The surface that this antibody Fv covers on HxpB, a hexitol phosphatase from Gammaproteobacteria, is a patchwork of loops, helices and a short stretch of strand. It offers exposed backbone, some hydrophobic side chains and charges of both signs.

Target sequence: CCSEVSISPLFRWPNSVCHFMREAVALCKEQGLLVGLASASPLHMLEKVLTMFDLRDSFDALASAEKLPYSKPHPQVYLDCAAKLGVDPLTCVALEDSVNGMIASKAARMRSIVVPAPEAQNDPRFVLANVKLSSLTELTAKDLLG

Starting antibody: VH: QVQLQESGPGLVKPSETLSLTCTVSGFSLSGAQWHWVRQAPGKGLEWLGVIVANGYATYNTPFTSRLTISVDTSKNQFSLKLSSVTAADTAVYYCARVGGMRFDHWGQGTLVTVSS VL: EIVLTQSPDFQSVTPKEKVTITCRASQSIDTELHWYQQKPDQSPKLLIKHASELVSGIPSRFSGSGSGTDFTLTINSLEAEDAATYYCQQYEQYPWTFGQGTKLEIK

Predicted structure:
Amino acid sequence: CCSEVSISPLFRWPNSVCHFMREAVALCKEQGLLVGLASASPLHMLEKVLTMFDLRDSFDALASAEKLPYSKPHPQVYLDCAAKLGVDPLTCVALEDSVNGMIASKAARMRSIVVPAPEAQNDPRFVLANVKLSSLTELTAKDLLG
Amino acid sequence: QVQLQESGPGLVKPSETLSLTCTVSGFSLSGAQWHWVRQAPGKGLEWLGVIVANGYATYNTPFTSRLTISVDTSKNQFSLKLSSVTAADTAVYYCARVGGMRFDHWGQGTLVTVSS
Amino acid sequence: EIVLTQSPDFQSVTPKEKVTITCRASQSIDTELHWYQQKPDQSPKLLIKHASELVSGIPSRFSGSGSGTDFTLTINSLEAEDAATYYCQQYEQYPWTFGQGTKLEIK
């Protein structure tokens, strides 16, 4: 089964979070999933950041909302990412840290795994997610495969 | 190591269906995109389409009515069928893997000639 | 559909010379372009990824540049083994497309 994984822009997170993102991507690849990045950042910035962290070859598609009329929570960037991956959004799972990202992924009809920032852990809106984790270190293959 | 091997008839009559299979060894079909690309003798490369392991395919526009790409995950194979062929479909046909947004493995290519 | 137009179609080149091949896209593709080398009776080989990144194992005399619509492949000090046909390829959107090719021959 193929899935799209959306991760918030890597360059805005602390170095320790970037390490966990590398581990999350590795887990997805171990399960045989296709991995995409859906972001508001321009494509050249996404490629530059992924190259900086030696993750560019781990991604099978990059989608940018930069030139779209609406960014998250509108689902279009997720739909674009699924199209570039060549997969049905219904077979995708999105990893998100924000309410807007969660909403966008659910509107794209994907499963949504949220890893909220510590200060947002108790936001009741995260009940829309299929899985809520307190840290990426808790992510399992079962969470990805559903 | 990942290896891709095209197989199928090298000669097809006009109006019939060209059918090719790509056998993948050393890697599962999951987690990558599987493409068909062809090259007419003395001409450039032409992208035909892509399929992923769950069966979703995308085709180049002029081929949408004649081309079918399929997967058989139990045999670790993906296939191409091109119907109603003409001499213009004579080409070397490549299967290829895409990982990291680039063609990272190619089959050796197989020449298919469309002739009476 | 994004059309890629290469120039020149053919070039006969003296060894040790610098060779420049251009690729123009019909619309902006940012840096989502690769360069491939193809020798007779062989599958294409990736040289430059993402417009400008040299692939591991490819000689440093190869380089790529450009963004948007105009891209260049450069071979500094051509060697005999570089005689081949070169293709640019965009991956910004499906359908993926290739340039028509540039054939290099040795004088």
């Amino acid at each position: 089964c193929c899935s799209e994984v959306s991760i918030s822009p890597l360059f805005r997170w602390p170095n320790s979070v970037c390490h966990f993102m590398r581990e999350a991507v590795a887990l997805c690849k171990e399960q045989g999933l296709l991995v995409g990045l859906a972001s508001a950042s321009p494509l050249h910035m996404l490629e530059k950041v992924l190259t900086m962290f030696d993750l560019r070859d781990s991604f099978d598609a990059l989608a940018s909302a930069e030139k779209l009329p609406y960014s998250k929570p509108h689902p279009q960037v997720y739909l674009d990412c699924a199209a570039k991956l060549g997969v049905d959004p219904l077979t995708c799972v999105a990893l998100e840290d924000s309410v807007n990202g969660m909403i966008a992924s659910k509107a794209a009809r994907m499963r949504s795994i949220v890893v909220p920032a510590p200060e947002a852990q108790n936001d009741p809106r995260f009940v829309l997610a299929n899985v809520k984790l307190s840290s990426l270190t808790e992510l399992t293959a079962k969470d990805l495969l559903g | 190591q990942v290896q891709l091997q095209e197989s199928g008839p090298g000669l097809v009559k006009p109006s019939e269906t060209l059918s090719l299979t790509c056998t993948v060894s050393g890697f599962s079909l999951s987690g990558a995109q599987w493409h068909w690309v062809r090259q007419a003798p003395g001409k450039g490369l032409e992208w035909l389409g892509v399929i992923v392991a769950n069966g979703y395919a995308t085709y180049n526009t002029p081929f949408t009515s004649r081309l079918t790409i399929s997967v058989d995950t139990s045999k670790n194979q993906f296939s191409l069928k091109l119907s109603s062929v003409t001499a213009a479909d004579t080409a070397v046909y490549y299967c290829a893997r895409v990982g990291g947004m680039r063609f990272d493995h190619w089959g050796q290519g197989t020449l298919v000639t469309v002739s009476s | 559909e994004i059309v890629l137009t290469q120039s020149p179609d053919f070039q006969s080149v003296t060894p040790k010379e610098k060779v420049t091949i251009t690729c123009r896209a019909s619309q902006s593709i940012d840096t989502e372009l690769h360069w491939y080398q193809q020798k007779p009776d062989q599958s294409p080989k990736l040289l430059i990824k993402h417009a400008s990144e040299l692939v591991s194992g490819i000689p440093s005399r190869f380089s790529g540049s450009g963004s948007g619509t105009d891209f260049t492949l450069t071979i500094n000090s051509l060697e005999a083994e570089d005689a081949a046909t070169y293709y640019c390829q965009q991956y910004e959107q499906y359908p993926w497309t290739f340039g028509q090719g540039t054939k290099l021959e040795i004088k």

Nothing here rests on a binding measurement: every structure and every outcome is computed. Antibody residues carry H: for the heavy chain or L: for the light, and are numbered sequentially along each chain. Residues without a prefix belong to the target.

In the starting model, the first two heavy-chain loops lie against G32, L34 and the stretch from K84 to D88, while CDR-H3 covers D57 and F59 to L62. The light chain meets L43, R56, D57 and K84. Each variant is built on the best design so far, the template, and compared with it.

H:G100K/L:E32N/L:K49R is predicted to impair binding severely. In the template, L:E32 in CDR-L1 forms a salt bridge with K84, and the framework residue L:K49 forms another with D57. The variant removes the first charge, reshapes the second and puts a long lysine in place of a CDR-H3 glycine. No reliable binding geometry emerges, so the responsible mutation cannot be identified.

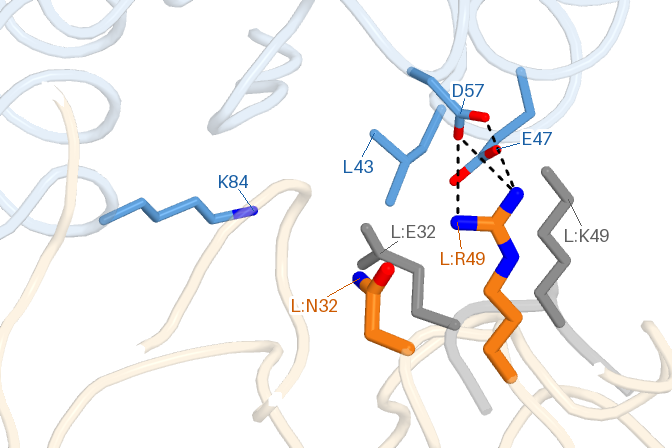
L:E32N and L:K49R, with old side chains in gray, new ones in orange, and target residues L43, E47, D57 and K84 in blue. Dashes in these pictures mark polar contacts in a single prediction; only those that persist from model to model count as bonds in the text.

H:A32K/H:V52I ranks lower than the template. H:V52 in CDR-H2 rests against C2, L34, G86 and V87, whereas isoleucine keeps only L34 and V87. H:Q33 also loses its hydrogen bond to the K84 backbone. The extra methyl group may fit poorly, although the lysine, which only grazes L34 as alanine did, could instead be disturbing its neighbor H:Q33.

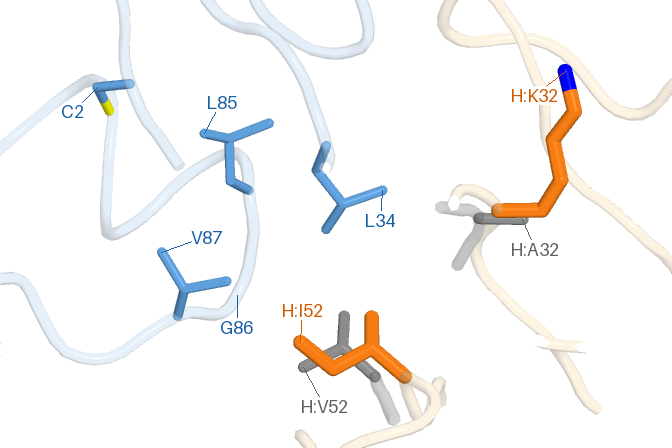
H:V52I and H:A32K beside C2, L34 and L85 to V87.

With H:S30R/H:G100S/L:W96Y, predicted binding is stronger, and this becomes the template. H:S100 lies against D57 and hydrogen-bonds to its backbone, where glycine hardly made contact. In CDR-H1, H:R30 trades the serine's contact with G32 for a hydrogen bond to the Q31 backbone. Neither aromatic residue at L:96 holds a lasting contact. The new bonds plausibly outweigh two losses, the H:V52 contact with C2 and the L:H50 hydrogen bond to R56, but no single mutation can take the credit.

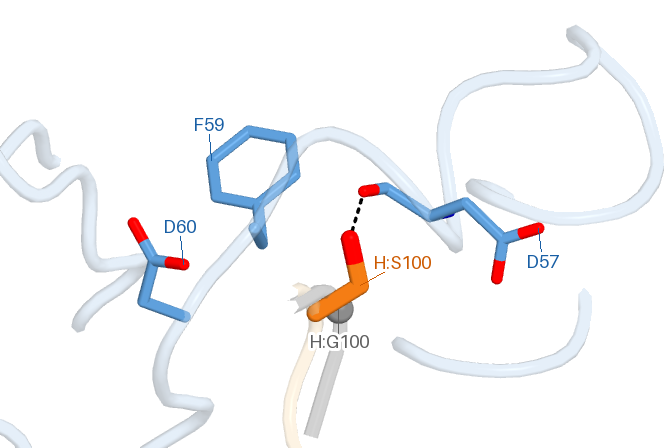
H:G100S with D57, F59 and D60.

H:M101W scores far below the new template. This CDR-H3 methionine lies across D60, A61 and L62, and with tryptophan the antibody cannot be placed with confidence. A slim, flexible side chain can follow a surface closely, and a rigid double ring probably cannot fit the same space.

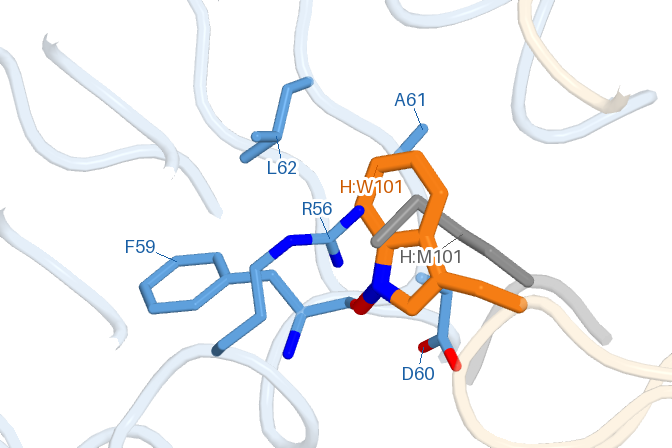
H:M101W near R56 and F59 to L62.

L:E32D is expected to reduce affinity sharply. The glutamate contacts L43 while sitting near the like-charged E47. Aspartate keeps the charge and is just one methylene shorter, yet it yields no dependable model of the complex. This suggests that reach matters here as well as charge.

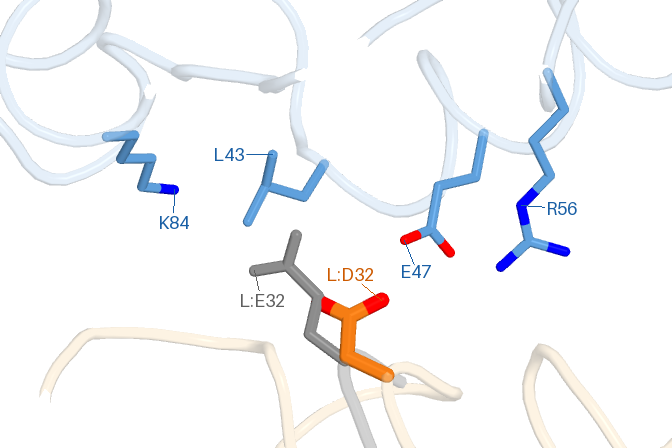
L:E32D among L43, E47, R56 and K84.

H:Y56R/L:H50D leaves predicted binding about the same, so the template stands. Arginine at H:56 keeps the tyrosine's contacts with G86 and V87 and forms a salt bridge with D88. In CDR-L2, L:D50 turns a packing contact with R56 into a salt bridge, but also presses against E47. That repulsion, or the cost of stripping water from charged groups, may cancel the gains.

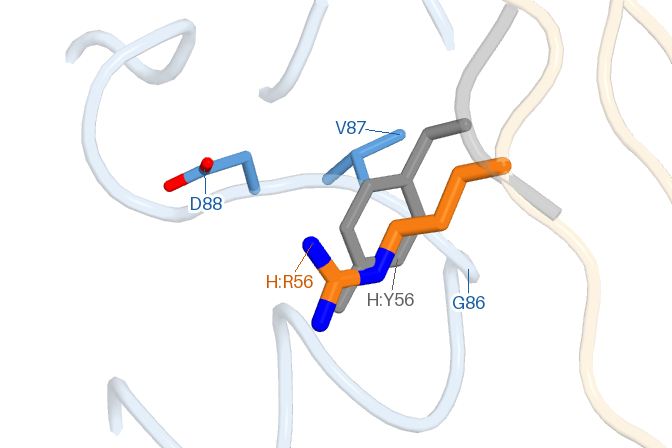
H:Y56R alongside G86, V87 and D88.

Predicted binding is much weaker for H:R30Y/H:M101Y/L:E53D, which has no trustworthy bound structure. The variant replaces the arginine that bonds to the Q31 backbone and shortens a glutamate that only brushes T51. It also puts another aromatic ring at H:101, a reasonable suspect given the tryptophan result, though not an isolated one.

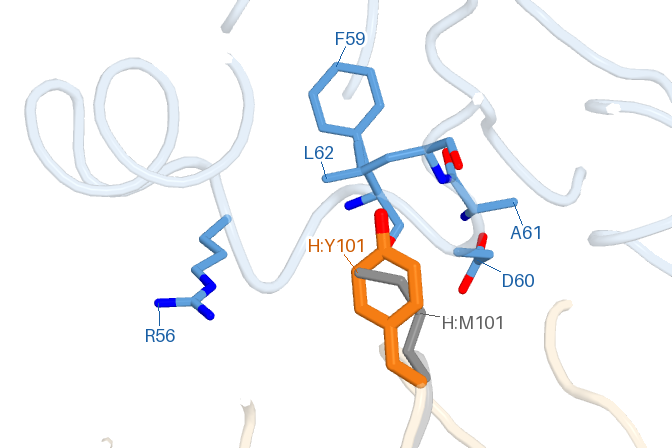
H:M101Y with R56 and F59 to L62.

L:Y91V ranks far lower. This CDR-L3 tyrosine makes only glancing contact with E47 and R56, and the valine variant cannot be reliably positioned, so direct contacts do not explain the loss. The ring may support the neighboring loops in a way that a small, branched side chain cannot.

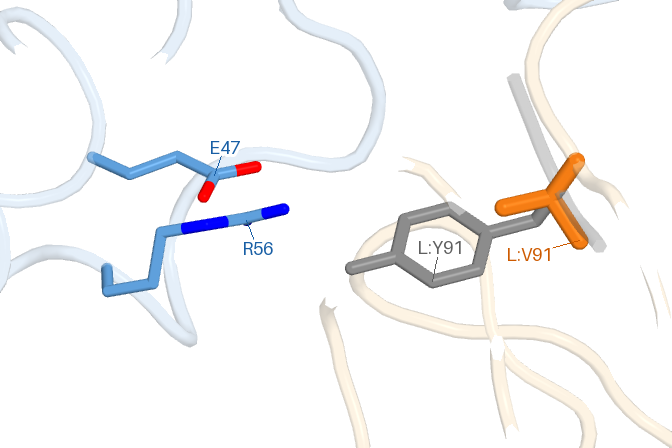
L:Y91V near E47 and R56.

H:T58S/L:H50A/L:E92R is predicted to impair binding greatly. In the template, L:E92 holds K84 through both a backbone hydrogen bond and a salt bridge, L:H50 leans on R56, and H:T58 just reaches G86. The variant's geometry is uncertain, but a positive charge facing K84 is a likely liability, as is the loss of the histidine ring.

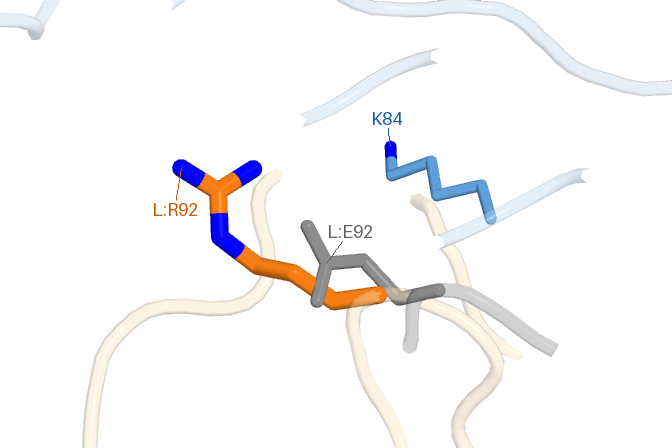
L:E92R beside K84.

H:Q33I/H:N54G also scores far below the template, with no convincing bound arrangement. H:Q33 hydrogen-bonds to the L85 backbone, which an isoleucine side chain cannot do. H:N54 only skims E4 and T91, although glycine there could loosen CDR-H2. Either mutation may contribute.

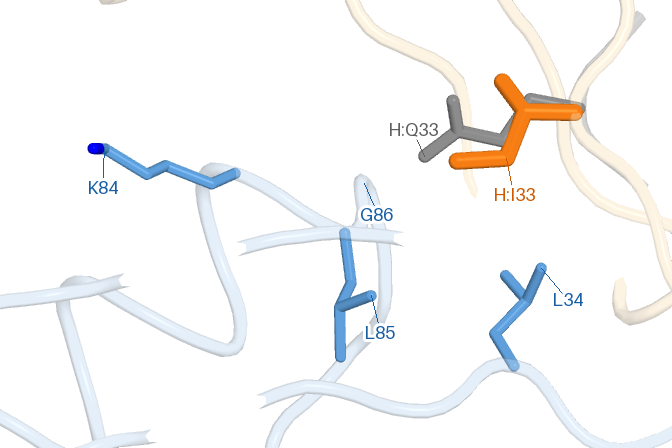
H:Q33I, laid onto the template's pose, with L34 and K84 to G86.

H:A32S is predicted to improve binding and is carried forward. Alanine and serine both make only marginal contact with L34, so the interface offers no clear explanation. The small hydroxyl group might help hold CDR-H1 in a suitable shape.

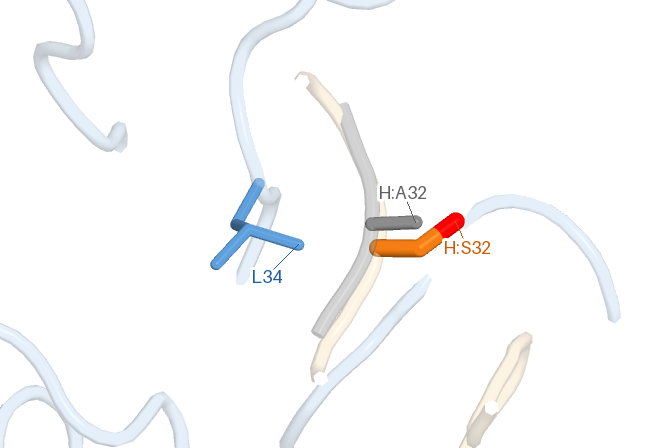
H:A32S next to L34.

H:G31S/H:A53I/H:N54M ranks far below this updated template. The backbone-to-backbone hydrogen bond between H:G31 and G32 disappears, leaving serine only loosely near G32, L33 and L34. Neither new hydrophobic side chain finds a steady partner. The H:R30 bond to Q31 goes too, along with the contacts of H:V52 with V87 and H:Y56 with G86. Added bulk appears to unseat both loops.

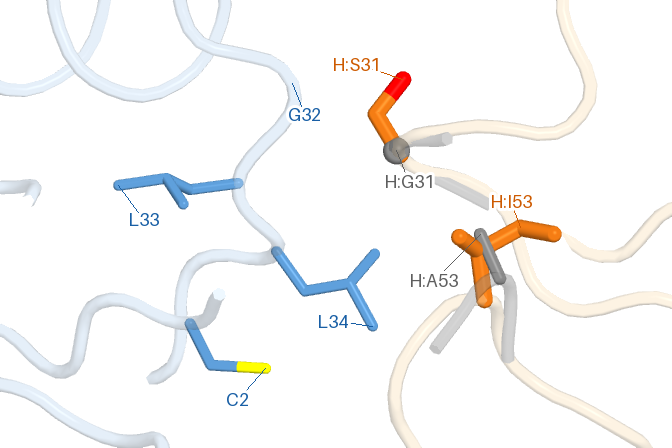
H:G31S and H:A53I with C2 and G32 to L34.

For H:V52Q/H:A53L/H:M101Y, expected affinity falls steeply, and the complex cannot be modelled with confidence. A polar glutamine replaces the valine that nestles against L34 and V87, while H:53, which had no steady contact, grows larger. H:M101 again gives way to a ring, consistent with a poor fit for aromatics over D60 to L62.

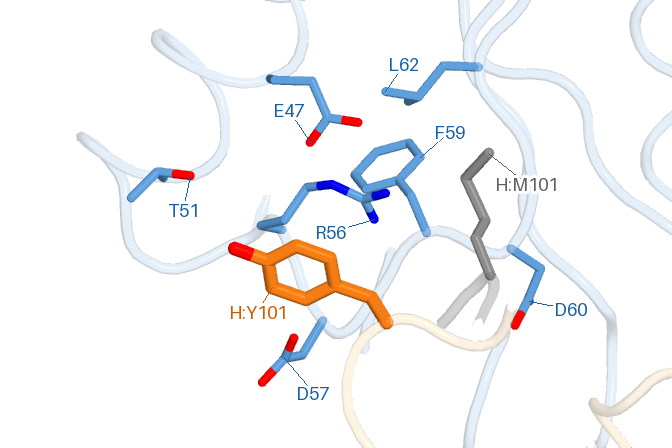
H:M101Y, laid onto the template's pose, near R56, D57, F59, D60 and L62.

H:N54D/H:S100R/L:E92D scores about level with the template and is not kept. H:R100 still touches D57 but lacks the serine's bond to its backbone, and H:D54 stays peripheral. L:D92 keeps the backbone bond to K84 while giving up its salt bridge and its L43 contact. Elsewhere, L:E32 pairs with K84 and L:T31 bonds to E47, but H:R30 releases Q31 and L:D30 releases H44. Gains and losses seem to balance.

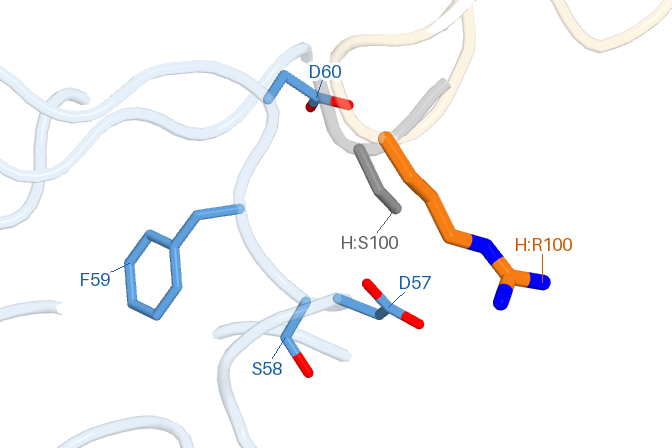
H:S100R beside D57 to D60.

H:S32L/H:Y56H/H:S100R is expected to reduce affinity substantially. Arginine again forfeits the bond to the D57 backbone, histidine at H:56 no longer reaches D88, and leucine at H:32 adds no real contact with L34. Hydrogen bonds from H:Q33 to K84, L:S28 to K67 and L:D30 to H44 also vanish. Since the previous variant tolerated H:S100R, the other two mutations may matter more, unless its partners there compensated for it.

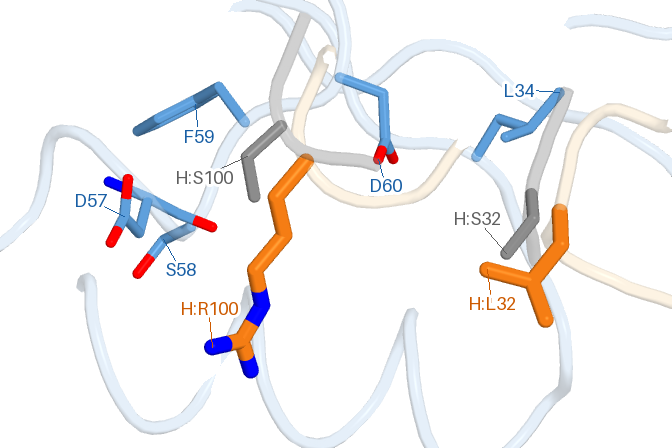
H:S100R and H:S32L with L34 and D57 to D60.

H:Q33R/L:E92D is expected to enhance affinity, and becomes the template. Glutamine touched L34 and bonded to the backbone of K84 and L85. The longer arginine lies along L34, D60 and L85 and bonds to the backbone of both D60 and K84, linking two separate target segments. L:D92 keeps the K84 salt bridge but loses its backbone bond and L43 contact.

Salt bridges also form from L:D30 to K67, L:E32 to K84 and L:E53 to R56, while H:V52 leaves L34 and the hydrogen bonds from L:S28 to K67 and L:D30 to H44 break. Arginine is an appealing explanation for the gain, but neither mutation is tested alone.

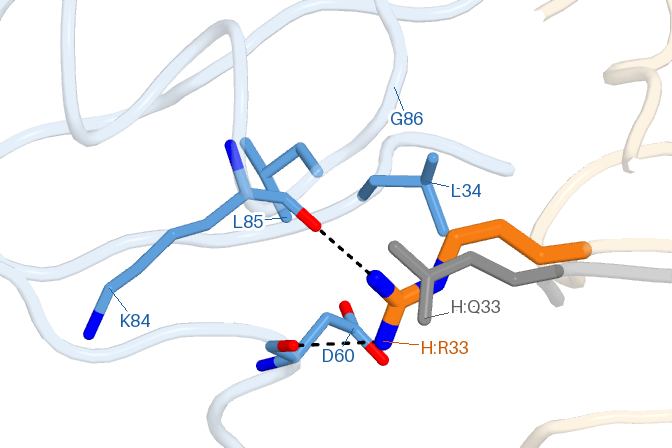
H:Q33R among L34, D60 and K84 to G86.

Predicted binding is far weaker with H:R33Q/H:N54G/H:Y56G. Glutamine returns to the K84 and L85 backbone and loses the link to D60. Glycine at H:56 removes the ring that covered G86 to D88, and H:54 loses its faint contacts. H:V52 shifts from V87 to L34, and the L:D30 and L:E32 salt bridges break, although L:D30 regains hydrogen bonding to H44. With two glycines introduced at once, this is not a clean test of the arginine.

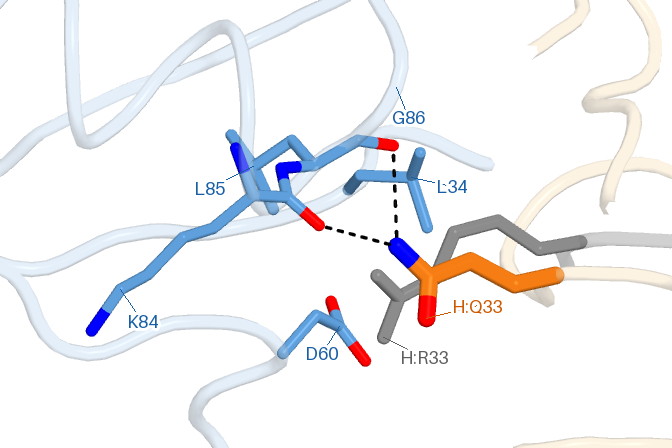
H:R33Q with L34, D60 and K84 to G86.

The best design therefore carries H:S30R/H:A32S/H:Q33R/H:G100S/L:E92D/L:W96Y. It ranks far higher than the starting antibody, and its interface is predicted with confidence.

Final antibody: VH: QVQLQESGPGLVKPSETLSLTCTVSGFSLRGSRWHWVRQAPGKGLEWLGVIVANGYATYNTPFTSRLTISVDTSKNQFSLKLSSVTAADTAVYYCARVGSMRFDHWGQGTLVTVSS VL: EIVLTQSPDFQSVTPKEKVTITCRASQSIDTELHWYQQKPDQSPKLLIKHASELVSGIPSRFSGSGSGTDFTLTINSLEAEDAATYYCQQYDQYPYTFGQGTKLEIK

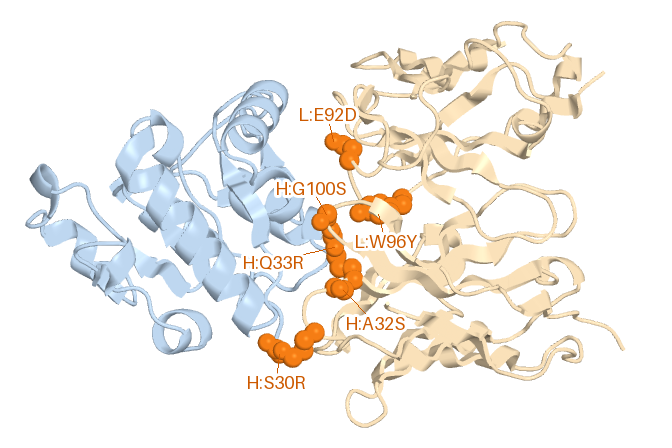
The final complex, with the target in pale blue, the antibody in pale orange, and side chains that differ from the start as orange spheres.

Taken together, the predictions favor a heavy chain that hydrogen-bonds to the target's exposed backbone: arginine at H:30 for Q31, glycine at H:31 for G32, arginine at H:33 for D60 and K84, and serine at H:100 for D57. Around these bonds they favor closely fitted packing, with flexible methionine at H:101 over D60 to L62, compact valine at H:52 on V87, and a large side chain such as tyrosine at H:56. Serine at H:32 and tyrosine at L:91 are preferred despite making little contact.

The predictions also favor matched charges: acids at L:30, L:32, L:53 and L:92 facing K67, K84 and R56, and the basic H:R102 and L:K49 facing D57. The clearest things to avoid, each tested alone, are tryptophan at H:101, a shortened acid at L:32 and valine at L:91. Evidence from combined mutations also argues, less firmly, against tyrosine at H:101, a positive charge at L:92, isoleucine at H:33, extra bulk at H:31, H:32 or H:52 to H:54, and glycine at H:54 or H:56.